Engineer: The site on bacterial methionine--tRNA ligase mixes exposed hydrophobic side chains and open backbone groups with flexible lysines and an arginine. A binder has to cover the greasy parts without stranding polar groups away from water.

The target sequence is: MTHNSEPLAATPQPQPDTTETPLITFDDFQNIQLKVAQIIHAEKIPDTDKLLKLTIQLGNEQRTLVAGIALSYLPENLINRYIIIVANLKPAKLRGVTSQGMLLAAKDENGLSLLTIDRPVTSGSSIG

The starting 83-residue minibinder is: SEDEREVRRIFEEELEDAKRRLRRAVEEGKLSRRYARRLYDEVQHDLGFQKHVFKFYLPRSLLRRMVNEALEELAREIRKALQ

Analyst: All structures and binding effects here are computed with a model, not measured. At the start, the binder's second helix lies against target Leu89, Ala92, Lys93 and Leu94. The following loop reaches target Lys50, Gly68 and Lys107, and the third helix offers acids to target Lys93 and Arg95. Each design builds on the best design so far, and only improvements carry forward.

Engineer: E77D shortens the binder's third-helix Glu77, which forms a salt bridge with target Lys93. Is that a gain or a loss for binding?

Analyst: Seemingly neither; the prediction is a wash. Asp77 has no stable contact with the target, which suggests the bridge contributes little.

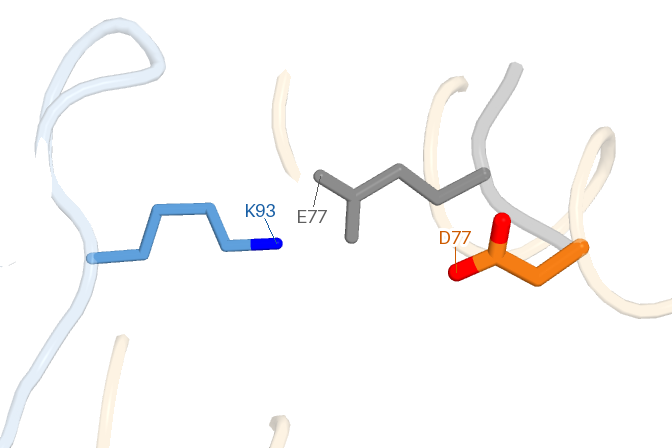
E77D beside target Lys93, with the old side chain gray, the new one orange and target residues blue. Dashes in these pictures mark polar contacts in a single prediction; the text goes by what most predictions agree on, which may be fewer bonds.

Engineer: F49Y adds a hydroxyl to the binder's second-helix Phe49, which nestles among target Leu89, Ala92, Leu94, Ser99 and Met102. Is it likely to gain or lose affinity?

Analyst: It is predicted to lose affinity. Tyr49 keeps that packing and adds hydrogen bonds to target Ser99 and the backbone of Val66 and Gly101. Those bonds may not repay the cost of taking a hydroxyl out of water and fitting it into the pocket.

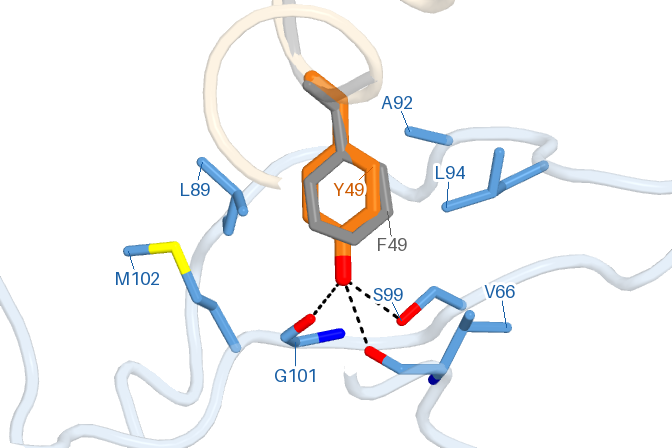
F49Y among target Val66, Leu89, Leu94, Ser99 and Gly101.

Engineer: In Y57M+E73R, the binder's loop Tyr57 starts against target Gly68, Ile69, Ala105 and Leu112, while its third-helix Glu73 only grazes Arg95 and Gly96. Does the pair raise, lower or preserve binding?

Analyst: It lowers predicted binding. Met57 retains only target Gly68, and Arg73 just brushes target Lys93. Losing the ring's broad coverage is a plausible cause, though the two mutations are not separated.

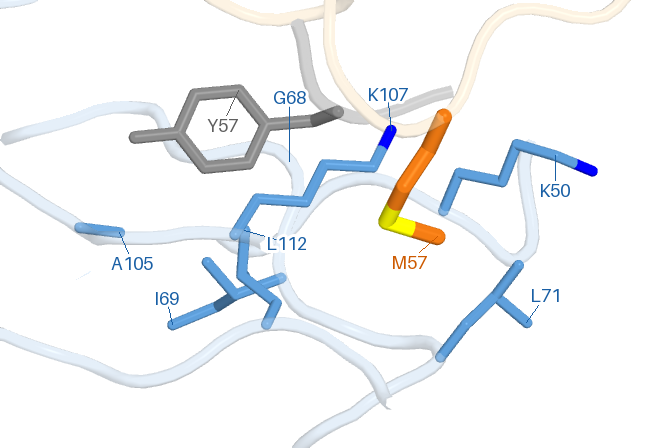
Y57M with target Gly68, Ile69, Ala105 and Leu112.

Engineer: F54Y+P59I changes the binder's second-helix Phe54, resting on target Leu94, and its loop Pro59, resting on target Leu71. Better binder, worse or equivalent?

Analyst: A far worse binder, as modelled. No reliable pose emerges, so there are no new contacts to interpret. The added hydroxyl, the loss of proline's backbone constraint, or both could be responsible.

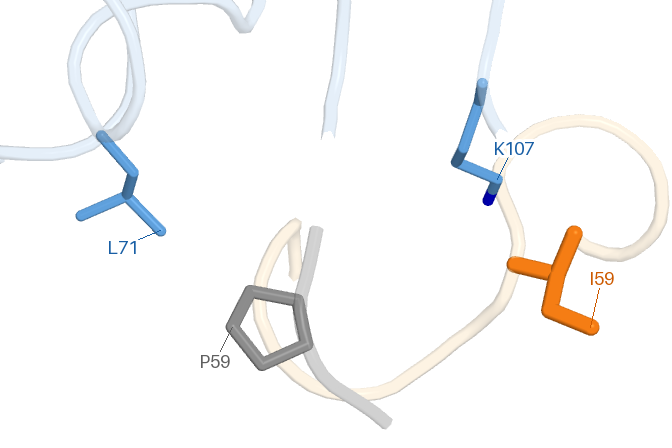
P59I laid onto the earlier design's pose, with target Leu71 and Lys107.

Engineer: P59H alone replaces that proline beside target Leu71. True or false: it no longer binds as well as the best design so far.

Analyst: True, it is predicted to bind far less well. His59 leans on target Lys50 instead. Binder Leu58 loses that lysine, and binder Phe56 and Tyr57 both leave target Ala105, although some contacts form elsewhere. Proline's rigidity probably helps shape this loop.

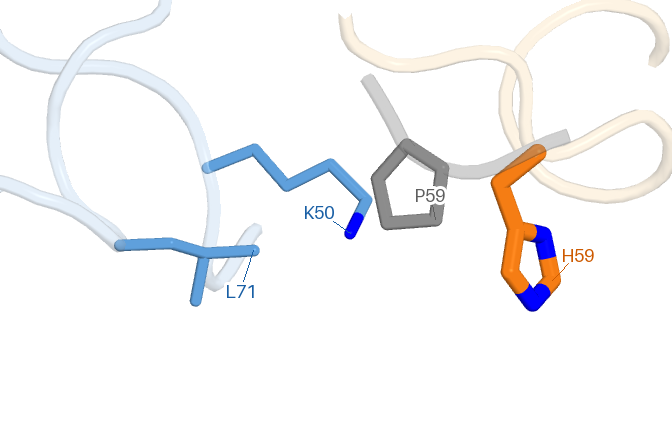
P59H with target Lys50 and Leu71.

Engineer: H45A+E77R reverses the charge facing target Lys93 and trims the binder's second-helix His45. That histidine touches target Leu89, Lys90 and Ala92 and hydrogen-bonds to the backbone of Lys90 and Pro91. Gain or loss?

Analyst: Seemingly a wash in the prediction. Ala45 hardly reaches the target, and Arg77 finds no lasting partner. Binder Phe49 picks up target Val66, and binder His52 picks up Met102. Either these compensate or the lost contacts matter little.

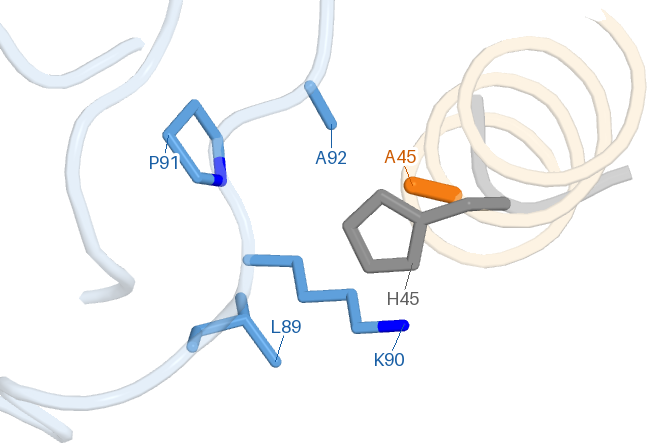
H45A with target Leu89, Lys90, Pro91 and Ala92.

Engineer: E42Q+K55R alters the binder's second helix, where Glu42 has no stable target contact and Lys55 grazes target Lys107. Is affinity likely to rise or fall?

Analyst: It is expected to rise, and this becomes the best design so far. Gln42 hydrogen-bonds to the backbone of target Pro91, while Arg55 still only grazes Lys107. An amide can donate a hydrogen bond to a carbonyl where a carboxylate cannot. That may explain the gain, but neither mutation is tested alone.

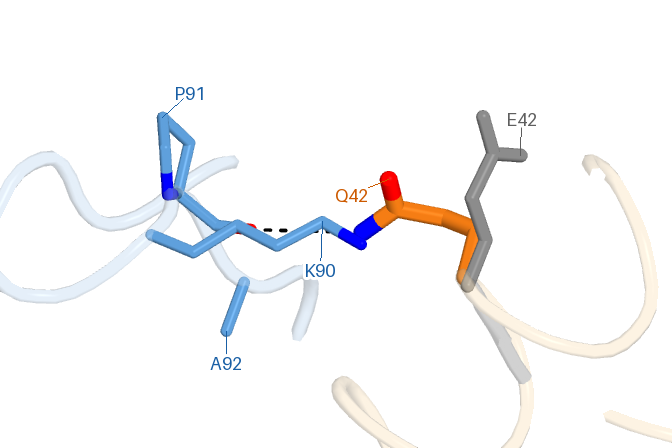
E42Q with target Lys90, Pro91 and Ala92.

Engineer: With that pair retained, L58D puts an acid in place of the binder's loop Leu58, which lies against target Lys50. Better, worse or equivalent?

Analyst: Much worse, by prediction. Asp58 forms no lasting contact, even with the lysine. The pose shifts, and binder Tyr57 trades target Ile69, Ala105 and Leu112 for Lys50. Leucine may suit the lysine's hydrocarbon stem and support the loop in a way a short acid cannot.

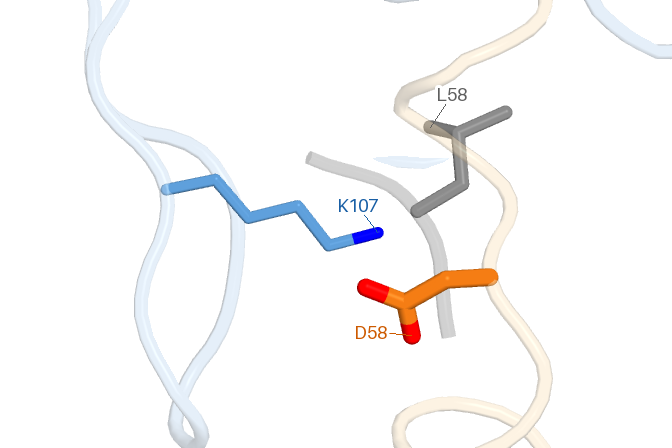
L58D with target Lys107, the old binder laid onto the new pose.

Engineer: A36G removes a methyl from the binder's second-helix Ala36, which has no regular contact with the target. Does it raise, lower or preserve binding?

Analyst: It raises predicted binding, so A36G joins E42Q+K55R in the best design so far. Gly36 makes no contact either, but the pose shifts and the binder's first helix engages. Its Asp3 and Glu6 pair with target Lys50, Glu13 with Arg95, and Glu14 and Asp17 with Lys93.

Binder Phe49 gives up target Met102, and binder Tyr57 leaves target Ile69 and Ala105. Glycine may let the helices settle differently, but the contacts do not show how.

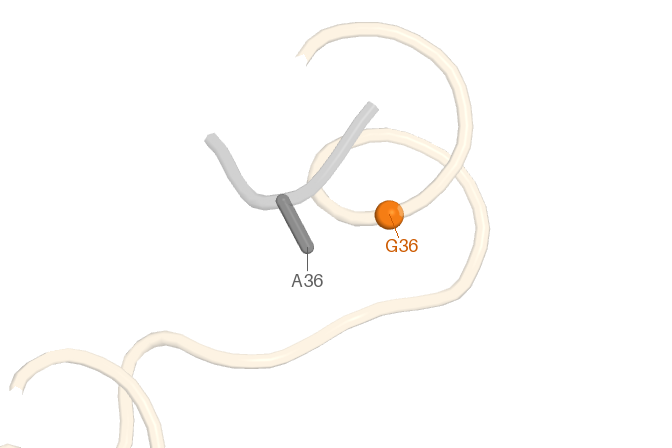
A36G, with no target residue close enough to be drawn.

Engineer: F49L+H52Y changes two second-helix residues. Binder Phe49 now touches target Leu89, Ala92, Leu94 and Ser99, and binder His52 touches Met102. True or false: binding falls below the best design so far.

Analyst: True, modelled binding is weaker. Leu49 reaches only target Ala92 and Ser99. Tyr52 keeps Met102 and bonds to the backbone of target Leu103, but binder Gln50 loses its bond to the Lys93 backbone. Leucine may underfill the pocket, though Tyr52 could share the blame.

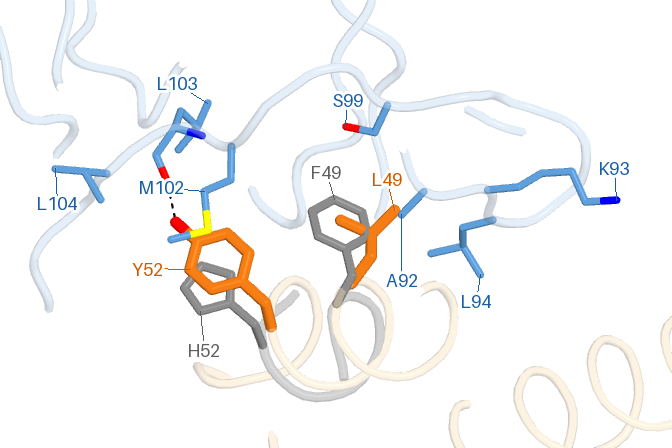
F49L+H52Y with target Ala92, Leu94, Ser99, Met102 and Leu103.

Engineer: I10E+F54N makes two hydrophobic binder residues polar. First-helix Ile10 lies on target Arg95, and Phe54 now spans target Lys50, Leu51 and Leu94. Gain or loss?

Analyst: A large predicted loss. Glu10 still lies against Arg95 but gains no salt bridge, and Asn54 falls out of contact. Uncovering the two target leucines is a likely cost, although the effect of Glu10 cannot be separated.

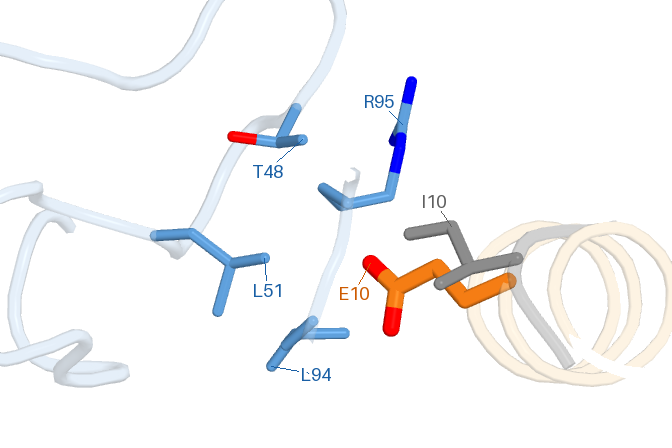
I10E with target Thr48, Leu51, Leu94 and Arg95.

Engineer: D17A+D46I removes two binder acids at target Lys93. First-helix Asp17 forms a salt bridge with it, while second-helix Asp46 sits against it and hydrogen-bonds to its backbone. Is this likely to gain or lose affinity?

Analyst: It is expected to lose a great deal, and the binder cannot be placed with confidence. Neither replacement side chain can make those polar interactions, so losing the hold on Lys93 is a reasonable guess.

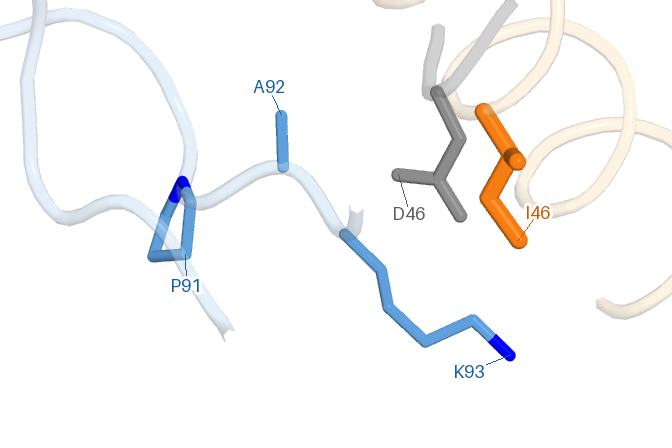
D46I laid onto the earlier design's pose, with target Pro91, Ala92 and Lys93.

Engineer: D17P+F56L replaces the same Asp17 along with the binder's loop Phe56, which covers target Ala105, Lys107 and Leu112 and bonds to Lys107 through its own backbone. Is binding raised, lowered or preserved?

Analyst: Lowered, in the prediction. Leu56 keeps the backbone bond and most of the packing but misses target Ala105. Both Pro17 and binder Glu14 lose their bridges to target Lys93. Proline may distort the first helix, and the smaller leucine may add to the cost.

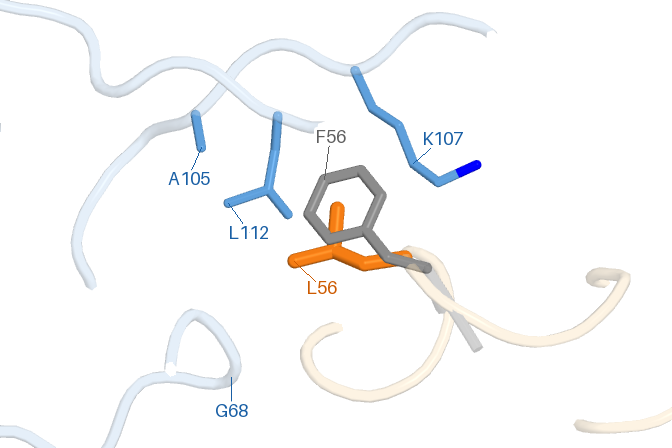
F56L with target Gly68, Ala105, Lys107 and Leu112.

Engineer: Y57K replaces binder Tyr57, which now sits against target Lys50, Gly68 and Leu71 and hydrogen-bonds to the Gly68 backbone. Better binder, worse or equivalent?

Analyst: A far worse binder, as computed. Lys57 finds no stable contact, the pose moves, and binder Asp3 and Glu6 lose contacts with target Lys50 and Thr48, respectively. A flexible positive chain probably suits the neighbourhood of Lys50 poorly. The earlier methionine design also fits a preference for the ring.

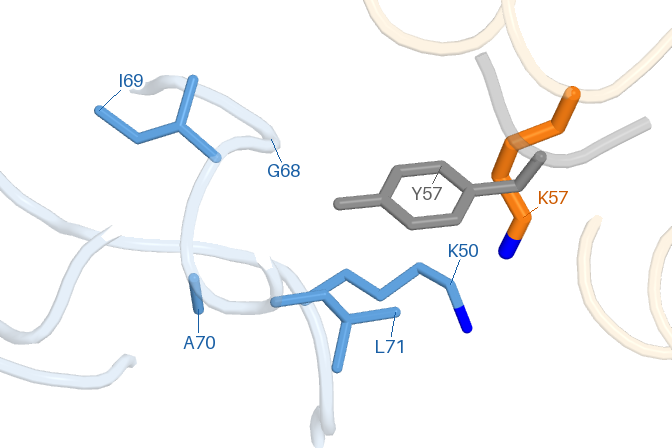
Y57K with target Lys50, Gly68, Ile69 and Leu71.

Engineer: H45Y enlarges binder His45, still against target Leu89, Lys90 and Ala92 and bonded to the Lys90 and Pro91 backbone. True or false: it binds less well than the best design so far.

Analyst: False; it is predicted to bind about as well, so His45 stays. Tyr45 keeps the bond to target Lys90 and contact with Lys90 and Ala92. Together with the alanine design, this suggests the position tolerates different sizes.

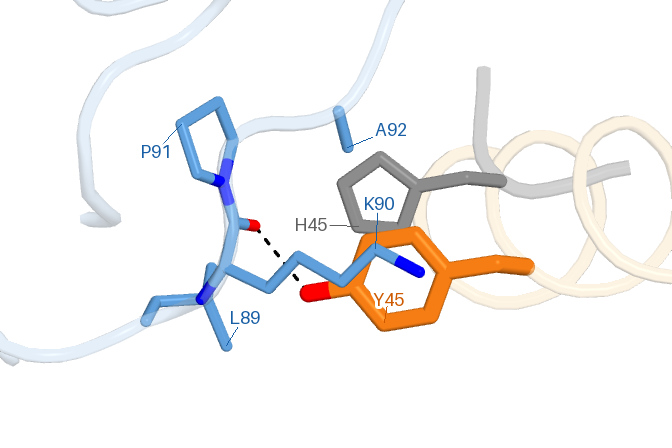
H45Y with target Leu89, Lys90, Pro91 and Ala92.

Engineer: D3E+F49Y lengthens the binder's first-helix Asp3, salt-bridged to target Lys50, and again adds a hydroxyl to Phe49 in its pocket by target Leu89 and Leu94. Gain or loss?

Analyst: A large loss, according to the prediction. Glu3 touches Lys50 without the bridge. Tyr49 again bonds to target Val66, Ser99 and Gly101, and trades Leu94 for Met102. Tyrosine is already unfavorable alone in the starting design, so it probably contributes here, perhaps alongside the lost bridge.

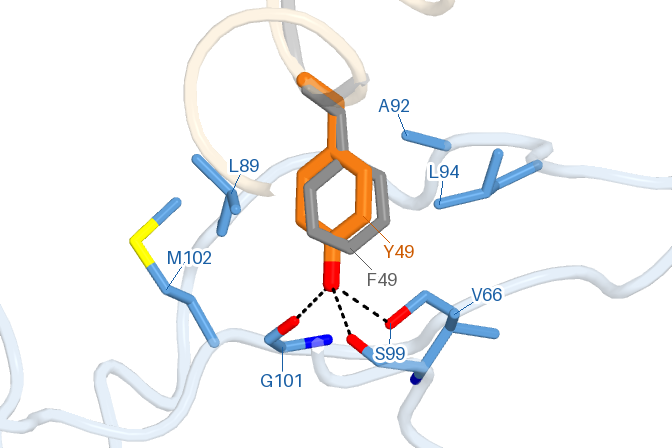
F49Y with target Val66, Leu94, Ser99, Gly101 and Met102.

Engineer: E6H+E13L removes two acids from the binder's first helix. Glu6 hydrogen-bonds to target Thr48 and pairs with Lys50, though it sits near the like-charged Asp49. Glu13 pairs with target Arg95. Is affinity likely to rise or fall?

Analyst: It is predicted to fall. His6 keeps the Thr48 bond, but Leu13 only skims Arg95 and both salt bridges disappear. Binder Arg9 also loses its bond to the backbone of target Asp47. The lost attractions seem to outweigh any relief from repulsion.

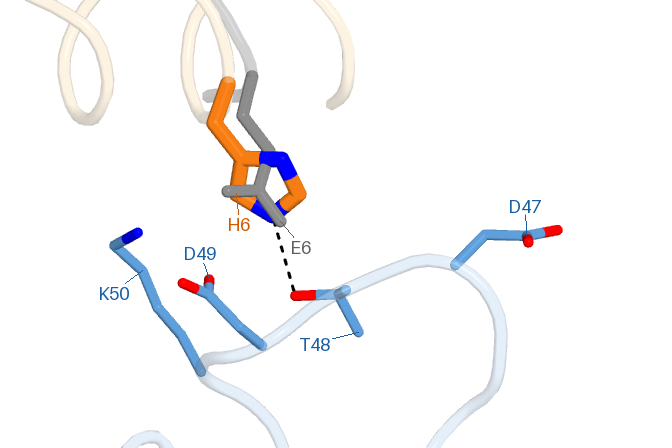
E6H with target Asp47, Thr48, Asp49 and Lys50.

Engineer: E6R+F49M reverses that Glu6 charge beside target Thr48 and Lys50, and swaps the binder's pocket-filling Phe49 for a flexible chain. Does it raise, lower or preserve binding?

Analyst: It sharply lowers computed binding. Arg6 scarcely meets target Asp49 and Lys50, while Met49 keeps target Leu89 and Ala92 but loses Leu94 and Ser99. A broken charge pair and a half-filled pocket could both contribute.

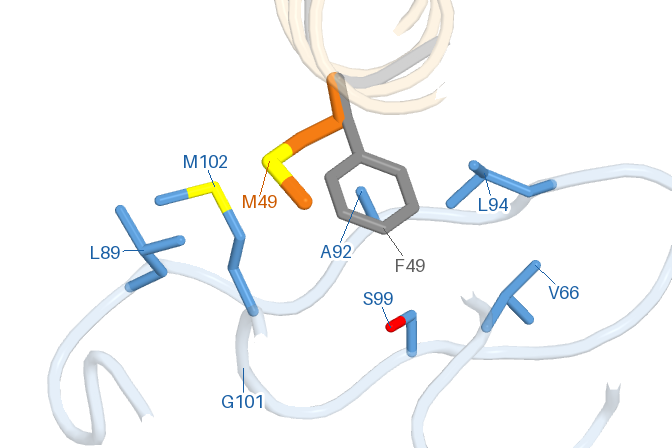
F49M with target Leu89, Ala92, Leu94 and Ser99.

Engineer: H45D+F54D puts acids at binder His45, which lies along target Leu89 to Ala92, and binder Phe54, which covers target Lys50, Leu51 and Leu94. Better, worse or equivalent?

Analyst: Far worse in the prediction, with no trustworthy pose to inspect. Burying charge against leucines is probably costly. Every design that replaces Phe54 fares far worse, but each carries a second mutation.

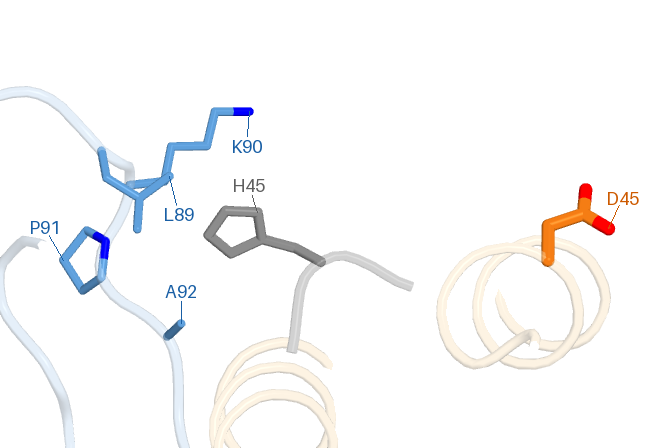
H45D laid onto the earlier design's pose, with target Leu89, Lys90, Pro91 and Ala92.

Engineer: Which design is best overall?

Analyst: The one carrying A36G+E42Q+K55R. It is predicted to bind far better than the start, with a confidently modelled interface. Its sequence is: SEDEREVRRIFEEELEDAKRRLRRAVEEGKLSRRYGRRLYDQVQHDLGFQKHVFRFYLPRSLLRRMVNEALEELAREIRKALQ

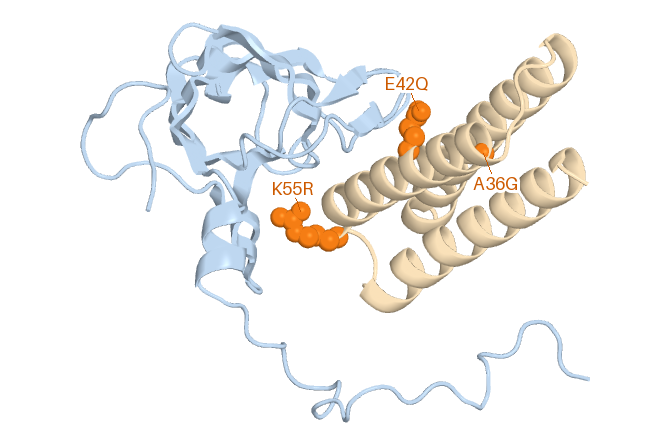
The final complex, with the target pale blue, the binder pale orange and side chains that differ from the start as orange spheres.

Engineer: What does this target want from a binder?

Analyst: The predictions favor an aromatic core bordered by acids. On the binder, Phe49 fills the pocket at target Leu89, Ala92, Leu94 and Ser99, while Val53 and Phe54 cover target Leu94. In the binder's loop, Phe56 lies across target Ala105, Lys107 and Leu112, and Tyr57 meets target Gly68. Binder Asp46 and Gln50 hydrogen-bond to the backbone of target Lys93, and acids at binder positions 3, 6, 13, 14 and 17 pair with target Lys50, Arg95 and Lys93.

They also favor the binder's Gly36, the Gln42 and Arg55 pair, and, as tested in the earlier pose, Leu58 and Pro59. None makes a steady contact in the final complex, so contacts alone do not reveal every useful residue. Binder position 45 appears to accept alanine or tyrosine, and position 77 looks tolerant in the starting pose.

The predictions argue against a hydroxyl or a nonaromatic chain at binder position 49, polar replacements at 54, losing the ring at 57, an acid at 58, replacing Pro59, and stripping the acids from the first helix or position 46. Several of these cautions rest on paired mutations and are less certain for either position alone.